Scientist: The target is a DUF4286 domain-containing protein from Cytophagales: MILYNVTSSLDPEIEDQWVAYMRDTHMPEVMETGFFLKSQLCRLLNEEDNGITYAAQYYCISLEQLEEYQQVAAPALRADMEKHFAGRYASFRTMLEVID

The starting minibinder is: SRELFKDFLRIAHHVAKVQLRALEGPNNPDKDRMLKDILDSVIAKFDSGELNEAQAKAEFVEAVNAVFADHPGFHFSMV

Predicted starting complex, target first:
Amino acid sequence: MILYNVTSSLDPEIEDQWVAYMRDTHMPEVMETGFFLKSQLCRLLNEEDNGITYAAQYYCISLEQLEEYQQVAAPALRADMEKHFAGRYASFRTMLEVID
Amino acid sequence: SRELFKDFLRIAHHVAKVQLRALEGPNNPDKDRMLKDILDSVIAKFDSGELNEAQAKAEFVEAVNAVFADHPGFHFSMV
């Protein structure tokens, strides 16, 4: 099981719009691709420097499936995020193996 | 505007620090300094006109990913 983790820090002015778009549009569309079994959106607690950071987490059965998602589906989904929020947030993407 | 782009770089620097804490714990002074130096360097090159926004973004992304090269499978990006 692979955990695809997308950590994003936001301009404070877009937090409410970004969270609503993630919950109501973007993450459902990612799930509709069929590459992921489960997803969740988490807010980072106890941030330094008054940062505003969220983790969008997606569970995939294999690295091969995640690599295919990155090739066939991810570009269009990222482009839609850019249309709404360009220049207002940055992301760090990590791939984790679920051990337990 | 130029000030908005610099604010975008500061947001991007912040998410890299968040990731550093998650990977290596609450305090890594060497990598903290590396990330700050990258931010300061790219801002200076942008302010001088050496780099435009696209070039500054590309340089920042490349440099941050190099700091995390000891953690394969990790990928930093700016939108």
């Amino acid at each position: 099981m692979i955990l695809y983790n997308v950590t994003s820090s936001l301009d404070p002015e877009i937090e409410d719009q970004w969270v609503a778009y993630m919950r109501d549009t973007h993450m459902p569309e990612v799930m509709e691709t069929g590459f992921f079994l489960k997803s969740q959106l988490c807010r980072l607690l106890n941030e330094e420097d008054n940062g505003i950071t969220y983790a969008a987490q997606y569970y995939c059965i294999s690295l091969e499936q995640l690599e295919e998602y990155q090739q066939v589906a991810a570009p269009a989904l990222r482009a839609d995020m850019e249309k709404h929020f360009a220049g207002r947030y940055a992301s760090f993407r990590t791939m984790l193996e679920v051990i337990d | 505007s130029r000030e908005l782009f610099k604010d975008f770089l500061r947001i991007a620097h912040h998410v890299a620090k968040v990731q550093l804490r998650a990977l290596e714990g609450p305090n890594n002074p060497d990598k903290d300094r590396m990330l700050k130096d990258i931010l300061d360097s790219v801002i200076a090159k942008f302010d001088s006109g050496e780099l435009n926004e696209a070039q500054a973004k590309a340089e920042f992304v490349e440099a941050v990913n190099a700091v995390f090269a000891d953690h394969p499978g990790f990928h930093f990006s700016m939108v």

Colleague: Nothing here is measured; structures and binding effects alike are computed predictions.

Scientist: The first step is L4->R in the binder's first helix, where leucine has no lasting contact with the target. Does it reduce predicted affinity?

Colleague: No, it raises it greatly and becomes the baseline. Arginine forms salt bridges with target D11 and E13, which probably outweigh the like charge of target R88 nearby.

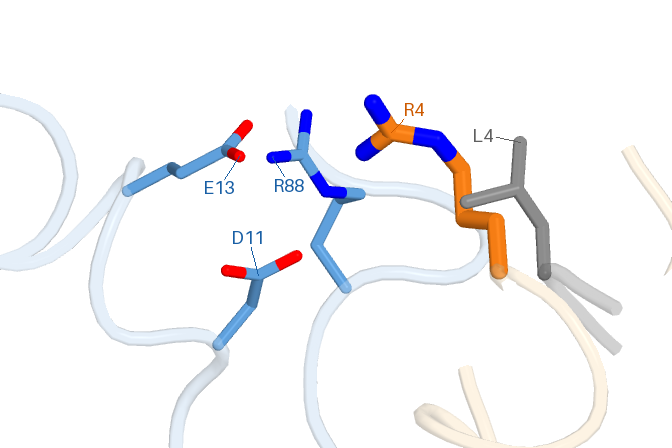
L4->R with target D11, E13 and R88, showing the old side chain in gray, the new in orange and target residues in blue. The close-ups each come from a single predicted structure, whose polar contacts are dashed; the text counts only contacts that most of the models share.

Scientist: Binder M78, in the strand, only grazes target Y89 and A90. Should M78->V count as a predicted gain of binding?

Colleague: No, it loses binding in the prediction, so methionine stays. Valine brushes just A90, and binder V79 loses its backbone hydrogen bond to target Y89. The branched side chain may shift the strand's end.

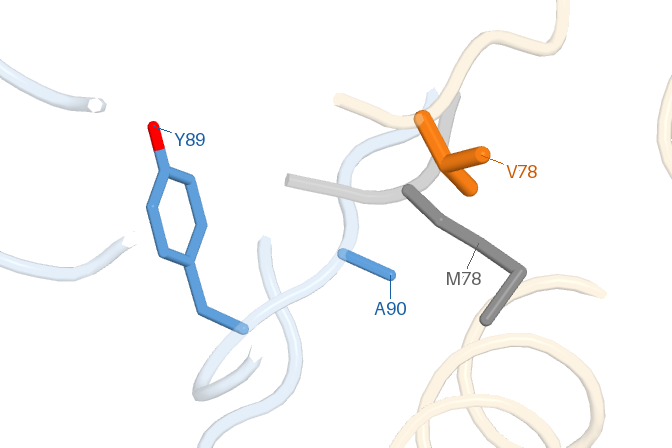
M78->V beside target Y89 and A90.

Scientist: Binder I11, in the first helix, rests against target S9, L10 and D11. Quick check on I11->Q: gain, loss, or wash?

Colleague: A large predicted loss. Glutamine merely skims those residues and target P12. A flexible polar side chain seems a poor substitute for isoleucine's compact hydrocarbon.

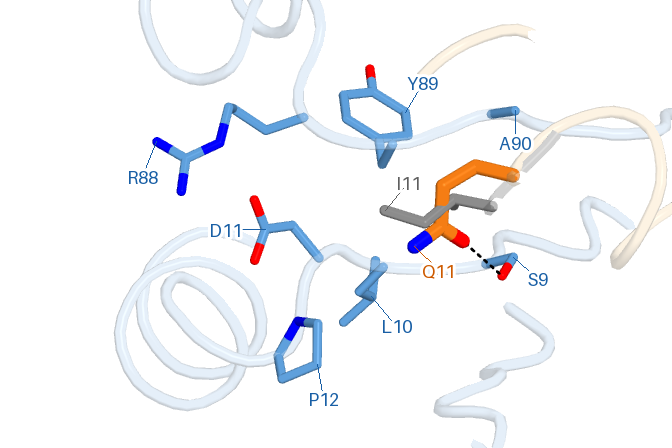
I11->Q with target S9, L10, D11 and P12.

Scientist: Binder R4 pairs with target D11 and E13. Does R4->E reduce modelled affinity?

Colleague: Yes, it does, and arginine stays. Glutamate finds no steady partner, presumably because a negative charge has little to gain beside those acidic residues.

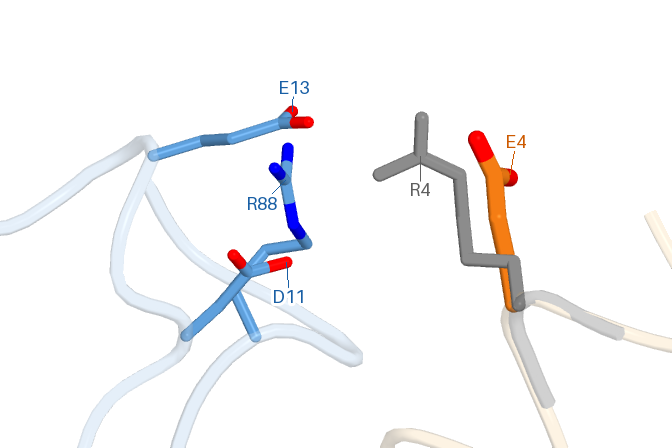
R4->E near target D11, E13 and R88.

Scientist: The binder's terminal V79 touches target E82 and Y89, with backbone hydrogen bonds to G87 and Y89. Is V79->S expected to gain binding?

Colleague: Yes, it is, and it joins the baseline. Serine hydrogen-bonds to the target backbone at F85, G87, R88 and Y89 and still lies against Y89. Either those bonds or its smaller size could be responsible.

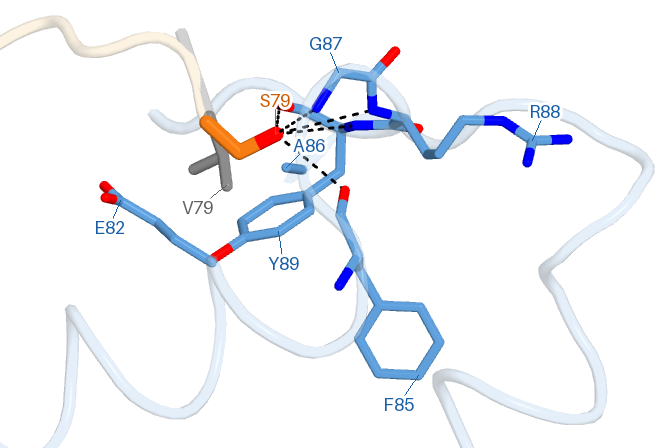
V79->S among target E82, F85, G87, R88 and Y89.

Scientist: Binder A12, in the first helix, just reaches target A90. Is A12->I a gain, a loss, or a wash?

Colleague: A predicted loss. Isoleucine sits against A90 and binder I11 reaches target Y89, but binder F8 loses Y89 and S79 loses its bonds to target F85 and G87. The added bulk may displace its neighbours.

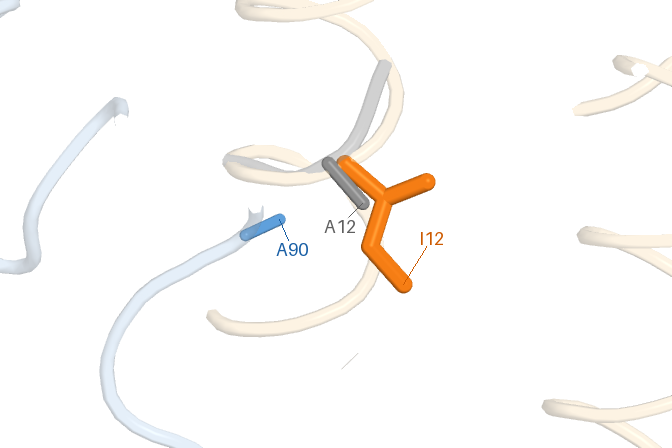
A12->I next to target A90.

Scientist: Further along that helix, binder R21 lightly touches target E48. Does R21->I lower the computed affinity?

Colleague: No, it leaves it about as is, and the baseline keeps arginine. Isoleucine makes no lasting contact, so this position appears to contribute little. Binder R4 regains its salt bridges to target D11 and E13, which come and go between models.

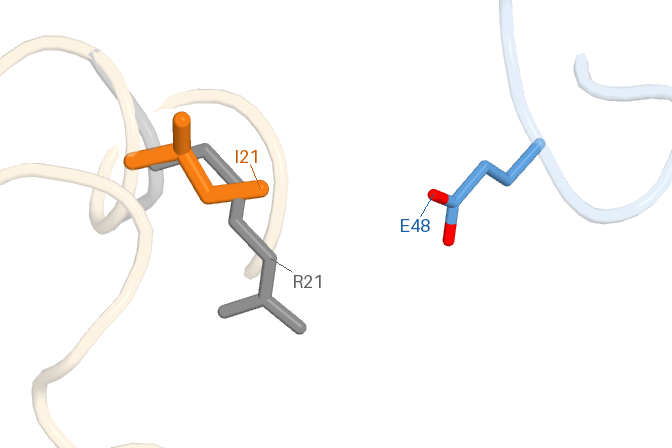
R21->I with target E48.

Scientist: Binder V15, in the same helix, nestles against target T7, S8, S9 and A90. Should V15->K be considered a predicted gain of binding?

Colleague: No, it loses a great deal of predicted binding. Lysine forms salt bridges with target E47 and D49, hydrogen-bonds to T53 and touches F92. However, it leaves valine's site, while binder I11 loses target S9 and L10 and binder F8 loses G87. The new polar contacts apparently cannot repay the lost packing.

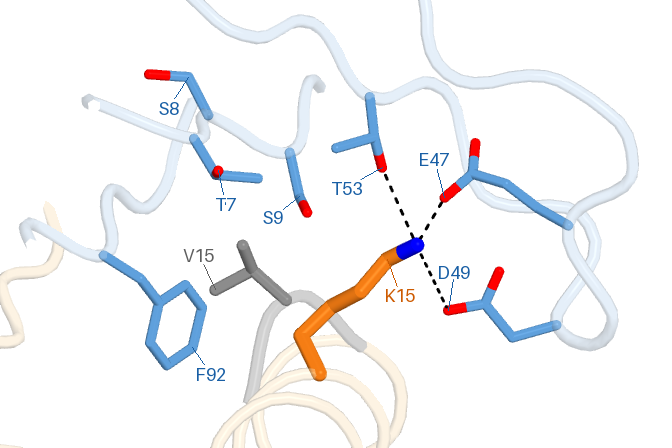
V15->K with target T7, S8, S9, E47, D49, T53 and F92.

Scientist: Next door, binder H14 hydrogen-bonds to target E47 and leans on G51. H14->K: gain, loss, or wash?

Colleague: A computed loss. Lysine only brushes target S9, D49 and G51, and binder F74 and S79 also shed contacts. A positive charge looks suited to this acidic loop, but the histidine ring probably fits its shape better.

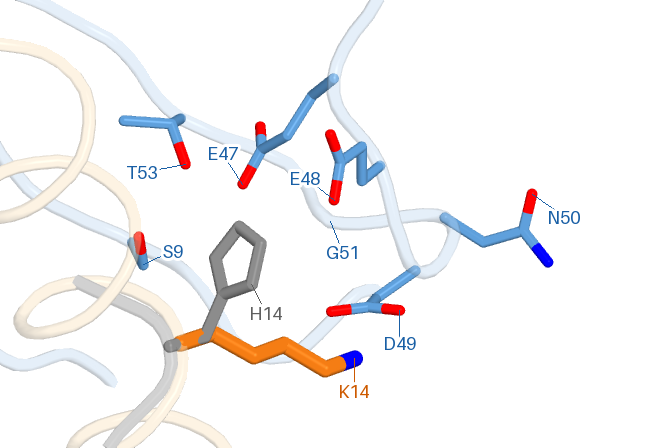
H14->K beside target S9, E47, D49 and G51.

Scientist: Binder S79 bonds to the target backbone at F85 and from G87 to Y89. Does S79->F reduce predicted affinity?

Colleague: Yes, it reduces it. Phenylalanine rests on target Y89 and makes backbone bonds to G87 and Y89, but the bonds to F85 and R88 disappear. The ring is probably too large to tuck in as serine does.

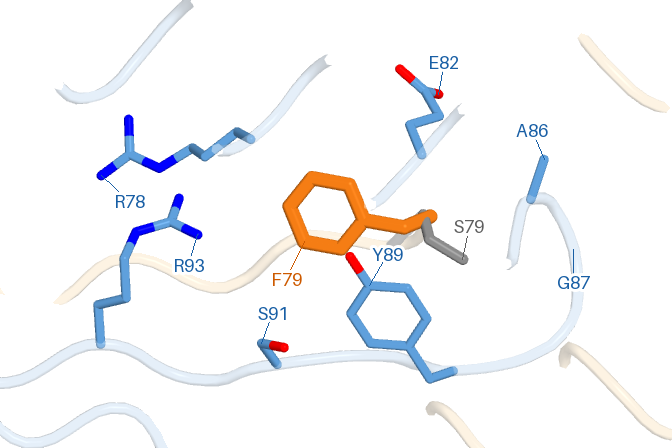
S79->F with target E82, A86, G87 and Y89.

Scientist: In the binder's strand, H75 pairs backbone to backbone with target R93. Is H75->E a gain-of-binding replacement in the predictions?

Colleague: Yes, it gains predicted binding and enters the baseline. Glutamate keeps that bond, lies along R93 and forms a salt bridge with target R78. A negative side chain likely suits this arginine-bearing patch.

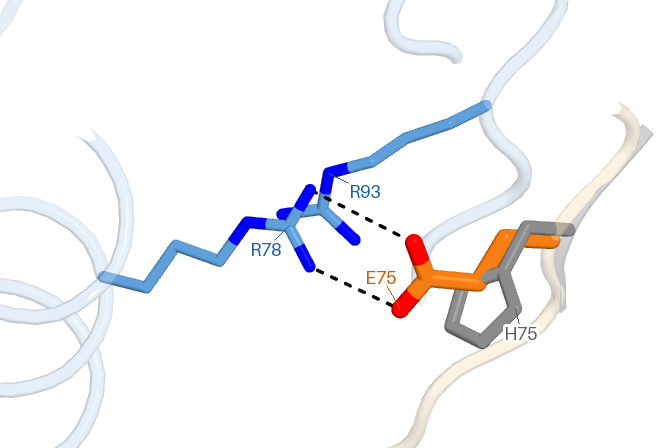
H75->E with target R78 and R93.

Scientist: Its strand neighbour, binder F76, presses against target F92. Is F76->L a gain, a loss, or a wash?

Colleague: A large predicted loss. Leucine still meets F92, but binder E75 no longer lies along target R93, F8 loses target Y89, and S79 trades its bond to target F85 for contact with E82. The larger aromatic ring may be needed to seat the strand.

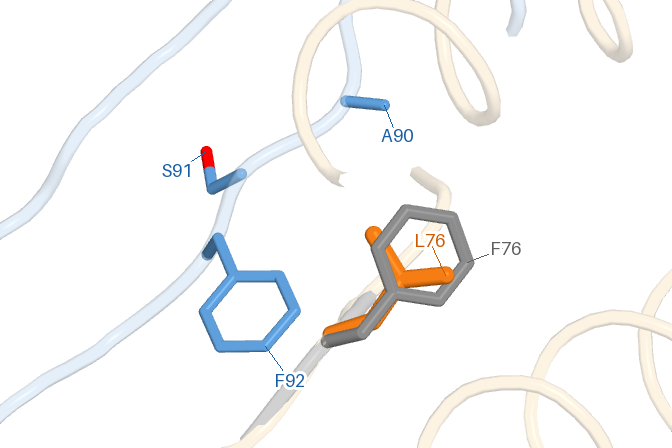
F76->L beside target A90, S91 and F92.

Scientist: Binder G73, in the loop before the strand, grazes target R93 and M95. Does G73->I weaken modelled binding?

Colleague: Yes, sharply. Isoleucine contacts M95 and makes a backbone bond with it, while binder E75 and S79 lose some contacts. That hardly explains so large a drop; perhaps the loop needs glycine's backbone freedom.

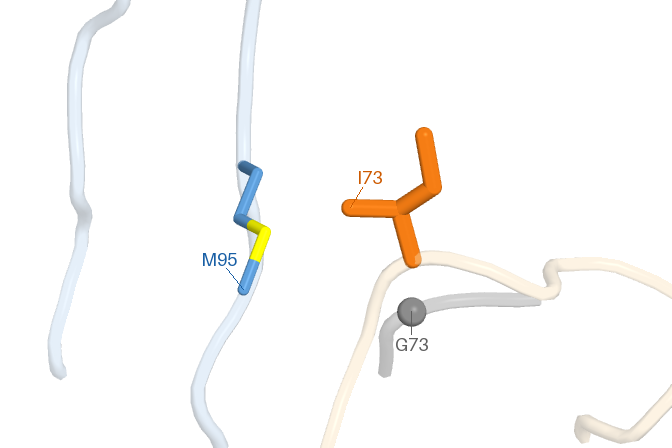
G73->I next to target M95.

Scientist: Back in the first helix, binder F8 lies against target G87 and Y89. Should F8->D count as a predicted gain?

Colleague: No, predicted binding falls steeply. Aspartate gives up those contacts and sits near the like charge of target D11. Lost packing and repulsion probably both contribute.

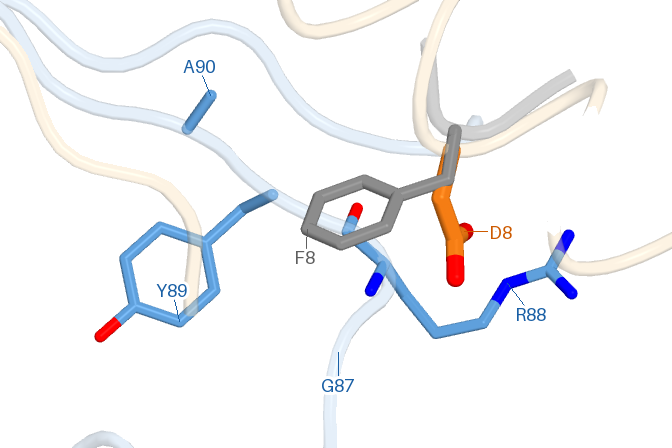
F8->D with target G87, R88, Y89 and A90.

Scientist: Binder I11 still covers target S9, L10 and D11. Quick check on I11->Y: gain, loss, or wash?

Colleague: A modelled loss. Tyrosine meets target L10, D11 and P12 but leaves S9. Together with the glutamine result, this suggests that the site prefers isoleucine's shape as well as its nonpolar character.

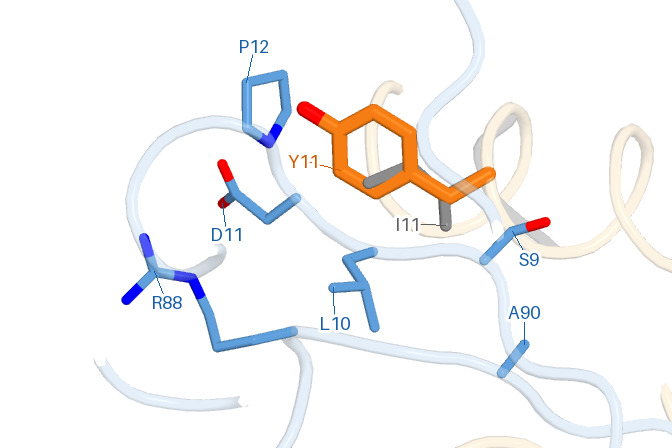
I11->Y among target S9, L10, D11 and P12.

Scientist: Binder V15 remains against target T7, S8, S9 and A90. Does V15->S reduce expected affinity?

Colleague: Yes, it does. Serine retains only A90, which binder F76 now also reaches. With lysine too long and serine apparently too small and polar, a compact hydrophobic group seems the best match.

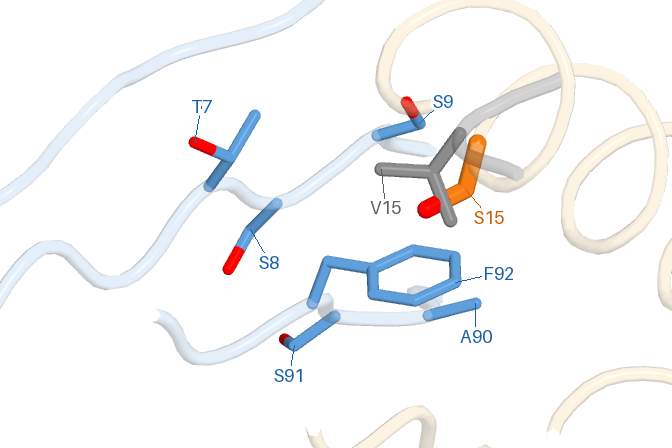
V15->S with target T7, S8, S9 and A90.

Scientist: Binder F74, in the loop, touches target F92 and T94. Is F74->A predicted to gain binding?

Colleague: Yes, it is, and the baseline takes it. Alanine keeps F92 and gives up T94, while binder Q19, L23 and S79 gain contact with target T7, F92 and E82, respectively. Removing the ring may let the first helix settle closer.

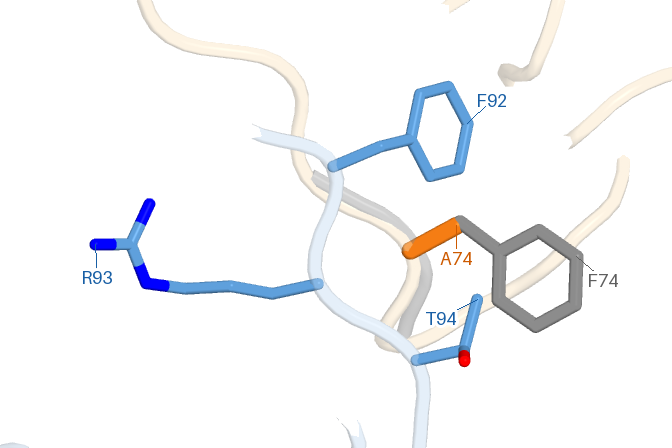
F74->A beside target F92, R93 and T94.

Scientist: Binder S79 now touches target E82 and Y89 and bonds to the backbone of F85, G87, R88 and Y89. S79->A: gain, loss, or wash?

Colleague: A predicted wash, so serine stays. Alanine keeps the E82 and Y89 contacts and the backbone bond to Y89, and binder R4 regains target E13. Small size therefore seems to matter more here than serine's extra hydrogen bonds.

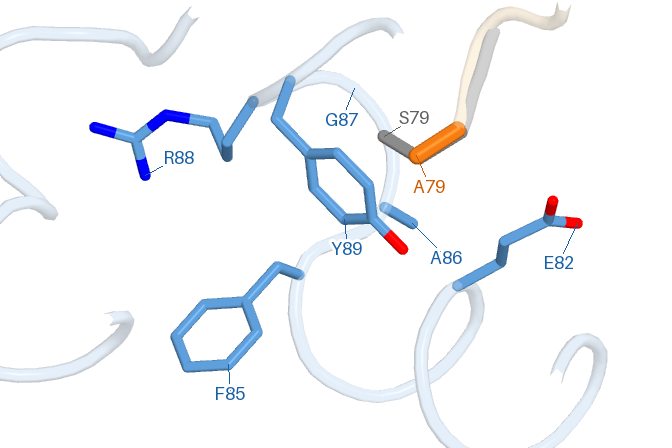
S79->A with target E82, F85, G87, R88 and Y89.

Scientist: Which design comes out best overall?

Colleague: The one carrying L4->R + V79->S + H75->E + F74->A. It is predicted to bind far better than the start, and its interface is modelled with confidence.

Its sequence is: SRERFKDFLRIAHHVAKVQLRALEGPNNPDKDRMLKDILDSVIAKFDSGELNEAQAKAEFVEAVNAVFADHPGAEFSMS

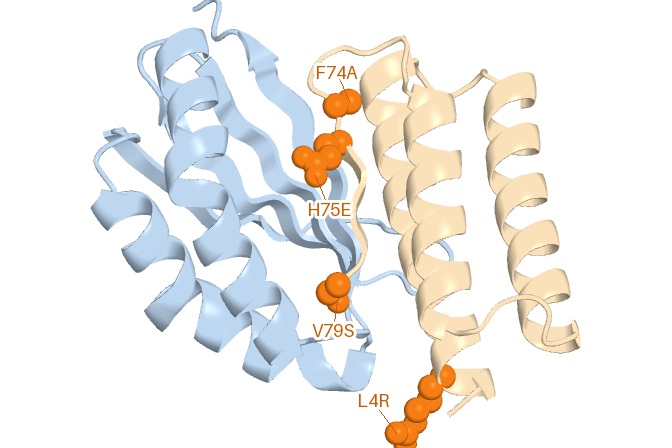
The whole final complex, with the target pale blue, the binder pale orange and side chains that differ from the start as orange spheres.

Scientist: So what does this target want from a binder?

Colleague: The predictions favor closely fitted nonpolar side chains on the binder's first helix: aromatic F8 against target G87 and Y89, and branched I11 and V15 along target T7 to D11. They also favor binder H14 by the acidic loop, and a strand that pairs with target S91 and R93 while setting the F76 ring on target F92.

Among charges, they favor glutamate at binder position 75, near target R78, and arginine at 4, although its salt bridges are intermittent and absent from the final model. Small residues suit binder positions 12, 73, 74 and 79, while 21 tolerates isoleucine. They disfavor extra bulk at those small positions, polar or charged replacements at 8, 11 and 15, lysine at 14, leucine at 76 and valine at 78.